The target was the phage tail assembly chaperone protein (E, or 41 or 14) from Methanosarcinaceae.

Target sequence: MSSDIMKDFDTIAPVKRVARIGGEEVDVSVFSTRATLKLIDMTDSPEKIQNLENGKNIESFVEVVATACRRSNPKITADWLMDNVDMFTLVEFSKFVLEPIILKLEEIKPAEDSEKNCQ

Starting minibinder sequence: PTPEEIYLIRKIDLYQAKLALAQFQIAALTTSIEDLEEGIRTGAPARAARIRLKRRHQRRRADLKRELAGLTAAFLEKKRQLAEARRRNA

Predicted structure:
Amino acid sequence: MSSDIMKDFDTIAPVKRVARIGGEEVDVSVFSTRATLKLIDMTDSPEKIQNLENGKNIESFVEVVATACRRSNPKITADWLMDNVDMFTLVEFSKFVLEPIILKLEEIKPAEDSEKNCQ
Amino acid sequence: PTPEEIYLIRKIDLYQAKLALAQFQIAALTTSIEDLEEGIRTGAPARAARIRLKRRHQRRRADLKRELAGLTAAFLEKKRQLAEARRRNA
Repeated sequence: MSSDIMKDFDTIAPVKRVARIGGEEVDVSVFSTRATLKLIDMTDSPEKIQNLENGKNIESFVEVVATACRRSNPKITADWLMDNVDMFTLVEFSKFVLEPIILKLEEIKPAEDSEKNCQ
Repeated sequence: PTPEEIYLIRKIDLYQAKLALAQFQIAALTTSIEDLEEGIRTGAPARAARIRLKRRHQRRRADLKRELAGLTAAFLEKKRQLAEARRRNA
């Protein structure tokens, strides 16, 4: 590994990820920080975890997906998705939208050197 | 936060996303199964095809429920590990 290694996160940008849903086009190449924070909020208490396990947070999850669409196409809101897209199509769309963060997170490894500063 | 804590937070984010997707798929399959059962009960056309599709969806939903249980356990374990890491590093 050379001392000049630079990783340009903008130019390594993944394959452009564009979807058409309900007659609208949306670019979901990036899963936004705002969408990530909304996803975290869905599980930040015991009550919310129980709601997730019981399926009571579907509208909140659709809000996460809509938030990821917001930068590219603000017409695609949670209400719009719920009103204009059948449920199986919305599931497949949600998988497509979340794929970048899921794949990135599956690649991470345990920290190796965090305890050296304790010496 | 330490590198260990950052790793655990990211894994928790992963399990949150997988949990939400699995539950959304289960809800969609449940709605479809209920619609198919109603059609079978009321004599809607293509009864045999409806029965085959219902059974396919029931099998897929059972698989997803097992996956959901595993994901829930992994999520809670990572949250437990994060709490321990925060106590050690406080």

All structures and binding changes here were computed rather than measured.

We began with A27F, on the binder's first helix, where Ala27 touched only the target's Ile58. Introducing this substitution increased the predicted affinity, and the variant became the reference for comparison. Phe27 kept that contact and also reached the target's Met87, so the ring probably covered hydrophobic surface that a methyl group left open.

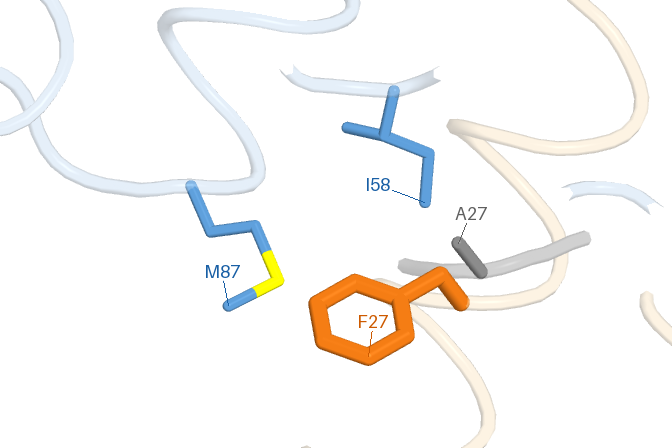
A27F beside target Ile58 and Met87, with the old side chain in gray, the new one in orange and target residues in blue. The close-ups each come from a single predicted structure, whose polar contacts are dashed; the description keeps to bonds found in a majority of the models.

The next step was A20F, at an alanine resting against the target's Phe61. Carrying it, the binder was predicted to be no different from the reference, so Ala20 stayed. The ring added target Leu39, Met42, Val64, Val65 and Leu98 as neighbours, and the contacts did not explain why this brought no gain.

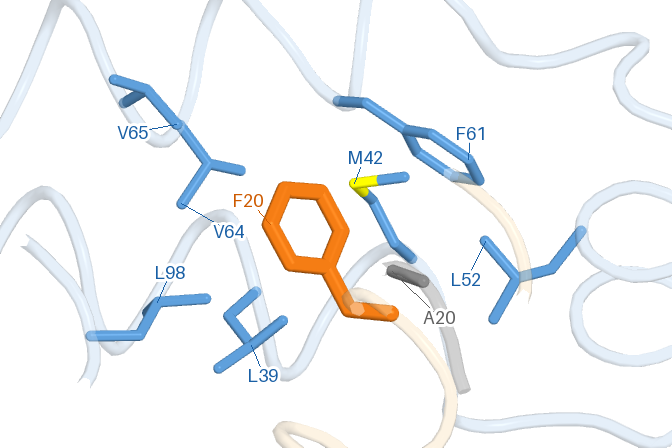
A20F among target Leu39, Met42, Phe61, Val64, Val65 and Leu98.

Y7R replaced a tyrosine lying along the target's Ile108, Lys109 and Pro110. In modelled binding, it made the binder inferior to the reference and was dropped. Arg7 left that loop stretch for a salt bridge with target Glu115, while binder Arg10 lost touch with target Leu105. The new charge pair apparently did not repay the disturbance.

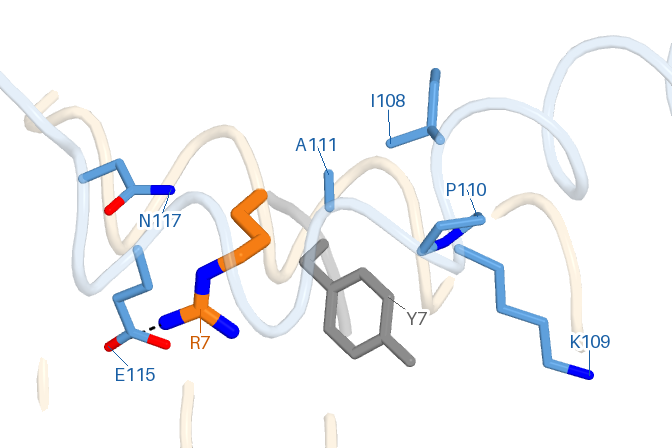
Y7R with target Ile108, Lys109, Pro110 and Glu115.

A20L returned to the binder's alanine beside target Phe61. Introducing it left the computed affinity about unchanged, and the reference stood. Leu20 also reached target Leu39, Met42, Thr43 and Leu52. The site seemed to have room for larger hydrophobic groups without rewarding them.

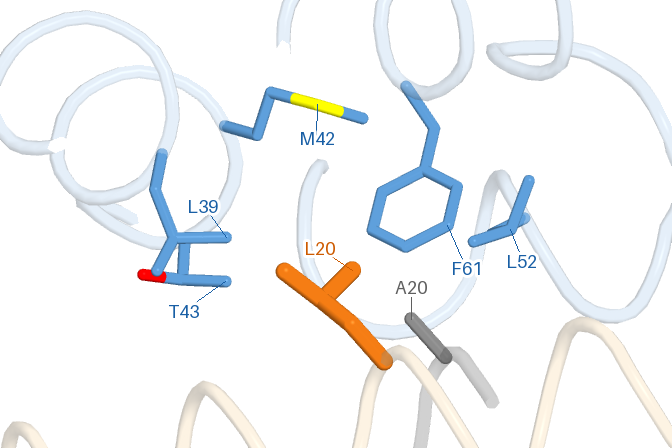
A20L among target Leu39, Met42, Thr43, Leu52 and Phe61.

F24W enlarged a ring nestled among the target's Ile58, Phe61, Leu90 and Val91. This variant was expected to bind more weakly than the reference and was set aside. Trp24 kept those partners and added Val62, but binder Gln25 lost its hydrogen bond to target Lys95. The bulkier indole may have strained an already snug fit.

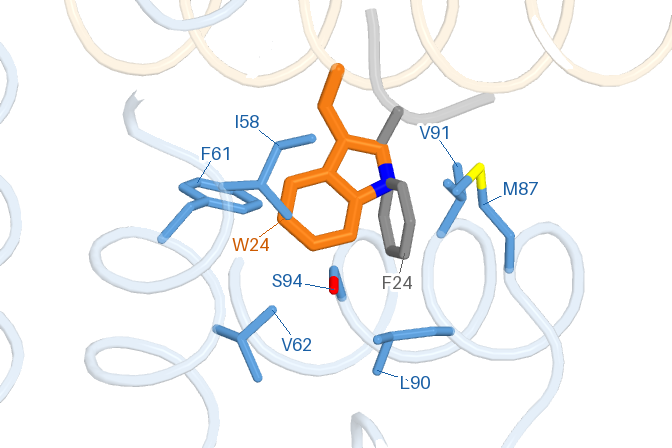
F24W against target Ile58, Phe61, Val62, Leu90 and Val91.

K11M/F24P changed both that phenylalanine and binder Lys11, which only grazed the target's Leu105, Glu106 and Ile108. The pair left predicted binding inferior to the reference, and neither was kept. The binder shifted, Met11 made no lasting contact, and Pro24 touched only target Phe61. Proline removed the ring and probably distorted the helix, although the two effects were not separated.

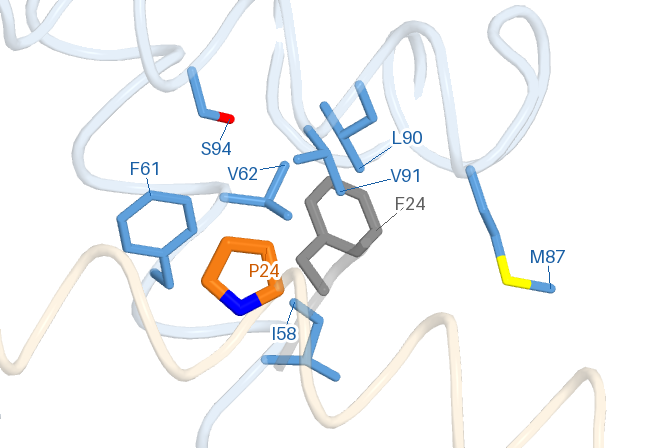
F24P with target Ile58, Phe61, Leu90 and Val91.

Then came D13L, where the binder's aspartate had merely brushed target Ile40 and Leu105. Introducing it greatly increased the predicted affinity, giving a new reference. Leu13 settled against the target's Thr36, Ile40, Ile101 and Leu105. A carboxylate is costly to strip of water, and this largely nonpolar patch presumably suited leucine much better.

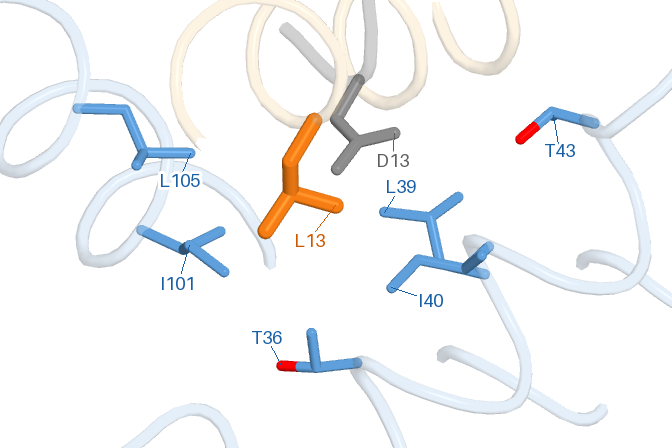
D13L among target Thr36, Ile40, Ile101 and Leu105.

F27Y added a hydroxyl to the binder ring that by now touched target Asn54, Gly55, Ile58 and Met87. Carrying it, the binder was modelled as much the same as the reference, so Phe27 remained. Tyr27 held all those partners except Asn54, suggesting that the shared ring did most of the work.

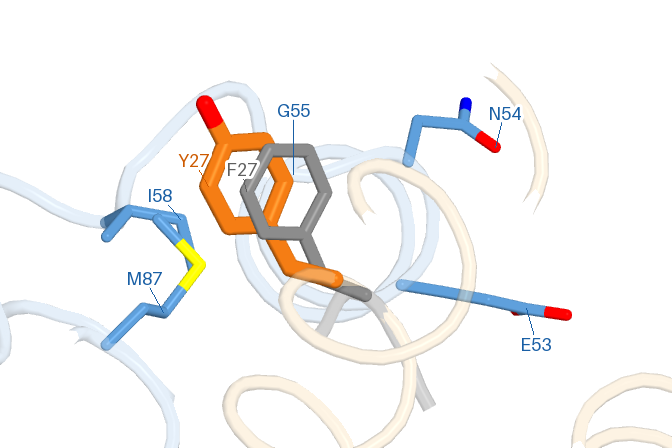
F27Y beside target Asn54, Gly55, Ile58 and Met87.

F27Q placed a flexible amide at the same patch. In predicted binding, this made the binder inferior to the reference, and it was discarded. Gln27 retained only target Ile58, and binder Gln23 lost a hydrogen bond to the backbone of target Ile49. Together with alanine and tyrosine, this pointed to a preference for an aromatic ring.

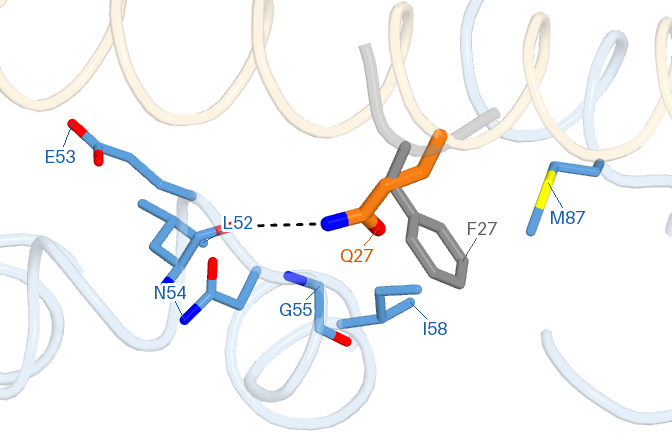
F27Q beside target Asn54, Gly55, Ile58 and Met87.

R10V shortened an arginine that leaned on the target's Leu105 and Ile108. The substitution decreased the computed affinity, so Arg10 stayed. Val10 kept both partners, but binder Leu13 lost target Ile101, and binder Gln23 again lost its backbone hydrogen bond. The local contacts offered no explanation, though valine's poor fit to helices may have contributed.

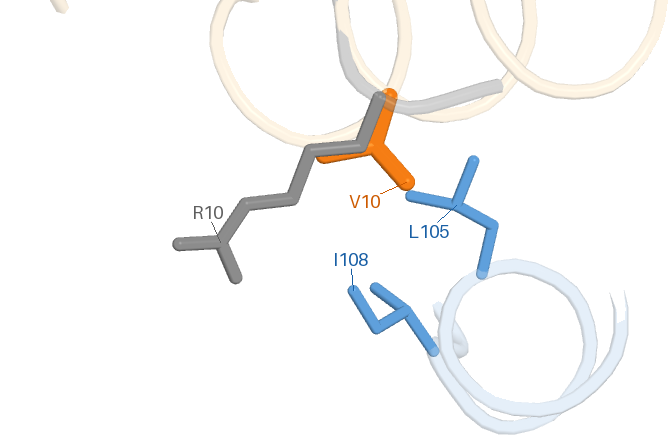
R10V next to target Leu105 and Ile108.

The following step repeated F24W with Leu13 in place, the binder's Phe24 still sitting among target Ile58, Phe61, Leu90 and Val91. The variant was again predicted to be weaker than the reference and was not kept. Trp24 added target Val62 as before, while Leu13 lost target Ile101, consistent with extra bulk unsettling the helix farther along.

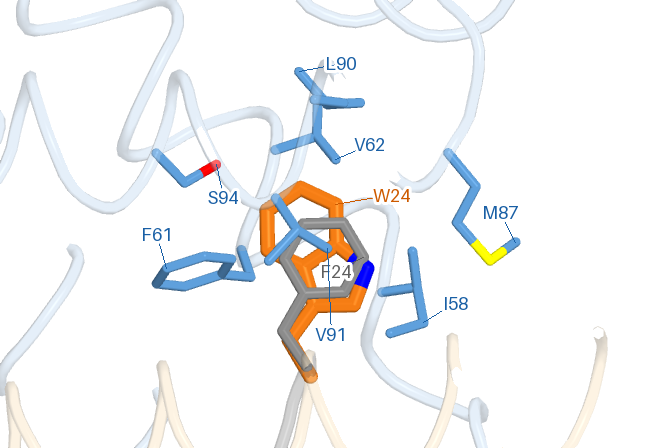
F24W among target Ile58, Phe61, Val62, Leu90 and Val91.

Q25E/A28V altered two nearby binder residues. Gln25 had touched target Val91 and hydrogen-bonded to Lys95, while Ala28 lay against target Met87 and Phe88. In modelled binding, the pair made the binder superior to the reference, and both were carried forward. Glu25 formed a salt bridge with target Lys95, and Val28 added target Val91 to its neighbours. Charge pairing, fuller packing or both could have accounted for the gain.

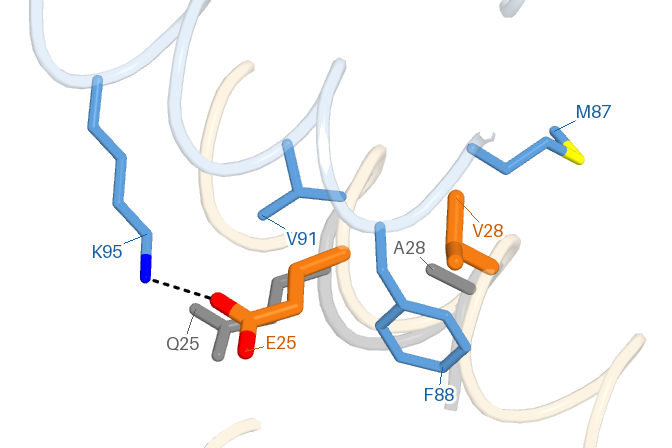
Q25E/A28V with target Met87, Phe88, Val91 and Lys95.

V28L then lengthened the valine seated among target Met87, Phe88 and Val91. Introducing it sharply decreased the predicted affinity, and Val28 was retained. Leu28 lost contact with target Phe88 despite its greater size. This site probably accommodated a compact side chain better than a longer one.

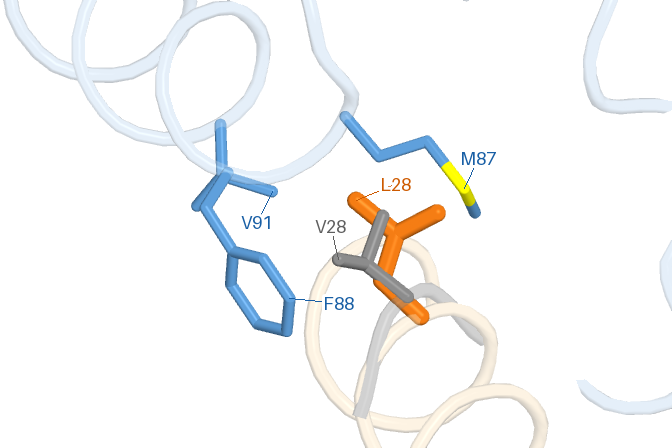
V28L against target Met87, Phe88 and Val91.

Y7Q revisited the binder's tyrosine on target Ile108, Lys109 and Pro110. Carrying it, the binder was expected to be no different from the reference, which kept Tyr7. Gln7 only skimmed target Ile108, so the ring's packing appeared dispensable. The earlier arginine penalty may therefore have come from its charge or its pull toward another partner.

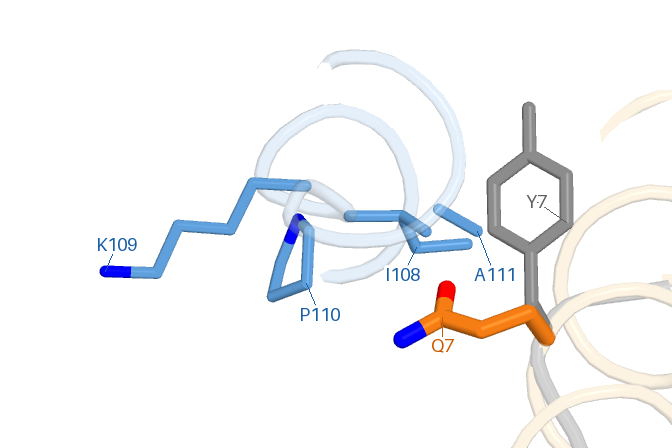
Y7Q near target Ile108, Lys109 and Pro110.

Q23A trimmed the glutamine that hydrogen-bonded to the backbone of target Ile49. In computed binding, the variant was superior to the reference and replaced it. Ala23 tucked against target Leu52 and Glu53, and binder Gln16 gained a hydrogen bond to the backbone of target Ile40. On the binder's second helix, Phe75 moved from target Ile49 to Asp44, and Leu76 met target Pro46. The smaller side chain may have let this region settle together.

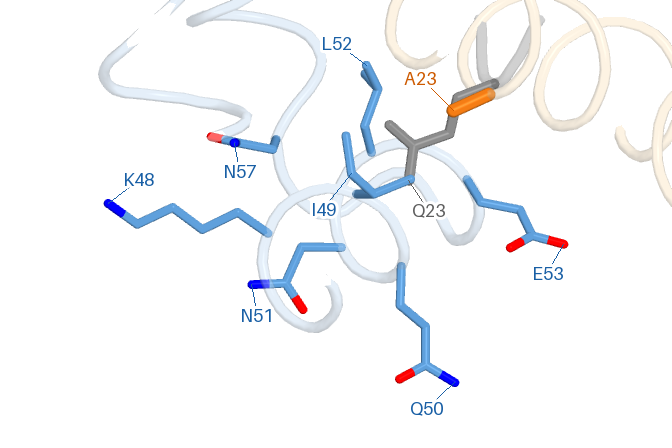
Q23A beside target Ile49, Leu52 and Glu53.

Q16M replaced a glutamine that hydrogen-bonded to the target's backbone at Ile40 and Thr43, and to that threonine's side chain. Introducing it left the predicted affinity essentially unchanged, so Gln16 stayed. Met16 lay against target Ile40, Thr43 and Asp44, apparently trading hydrogen bonds for packing of similar worth.

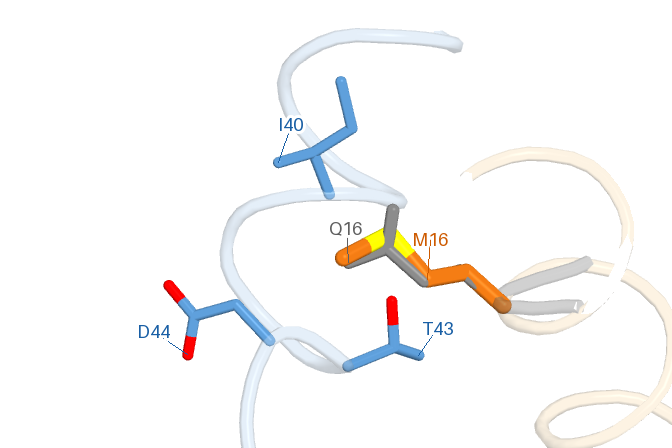
Q16M with target Ile40, Thr43 and Asp44.

The best design overall carried D13L/Q23A/Q25E/A27F/A28V. Its interface was modelled with confidence, and it was predicted to bind far better than the starting design.

Final sequence: PTPEEIYLIRKILLYQAKLALAAFEIFVLTTSIEDLEEGIRTGAPARAARIRLKRRHQRRRADLKRELAGLTAAFLEKKRQLAEARRRNA

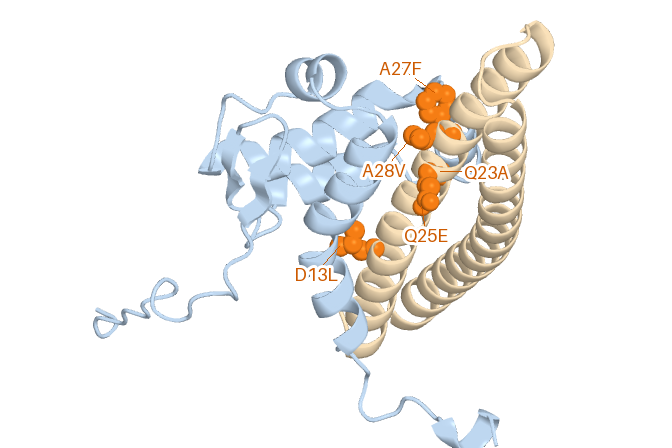
The whole final complex, with the target in pale blue, the binder in pale orange and side chains that differ from the start as orange spheres.

What did this target want from a binder? The predictions favored a hydrophobic face along the binder's first helix, with leucine at 13, phenylalanine at 24, an aromatic ring at 27 and a compact side chain at 28, where valine gained in company with Glu25. They also favored a small alanine at 23 and keeping Arg10. Binder Leu14 and Leu21 completed that face, and Lys18 paired with target Glu106, though none of these three was varied.

Binder positions 16 and 20 tolerated the larger or less polar residues tried, without benefit. The predictions disfavored aspartate at 13, tryptophan and probably proline at 24, glutamine or alanine at 27, arginine at 7, valine at 10 and especially leucine at 28. Matching each patch in shape and polarity seemed to matter more than touching additional residues.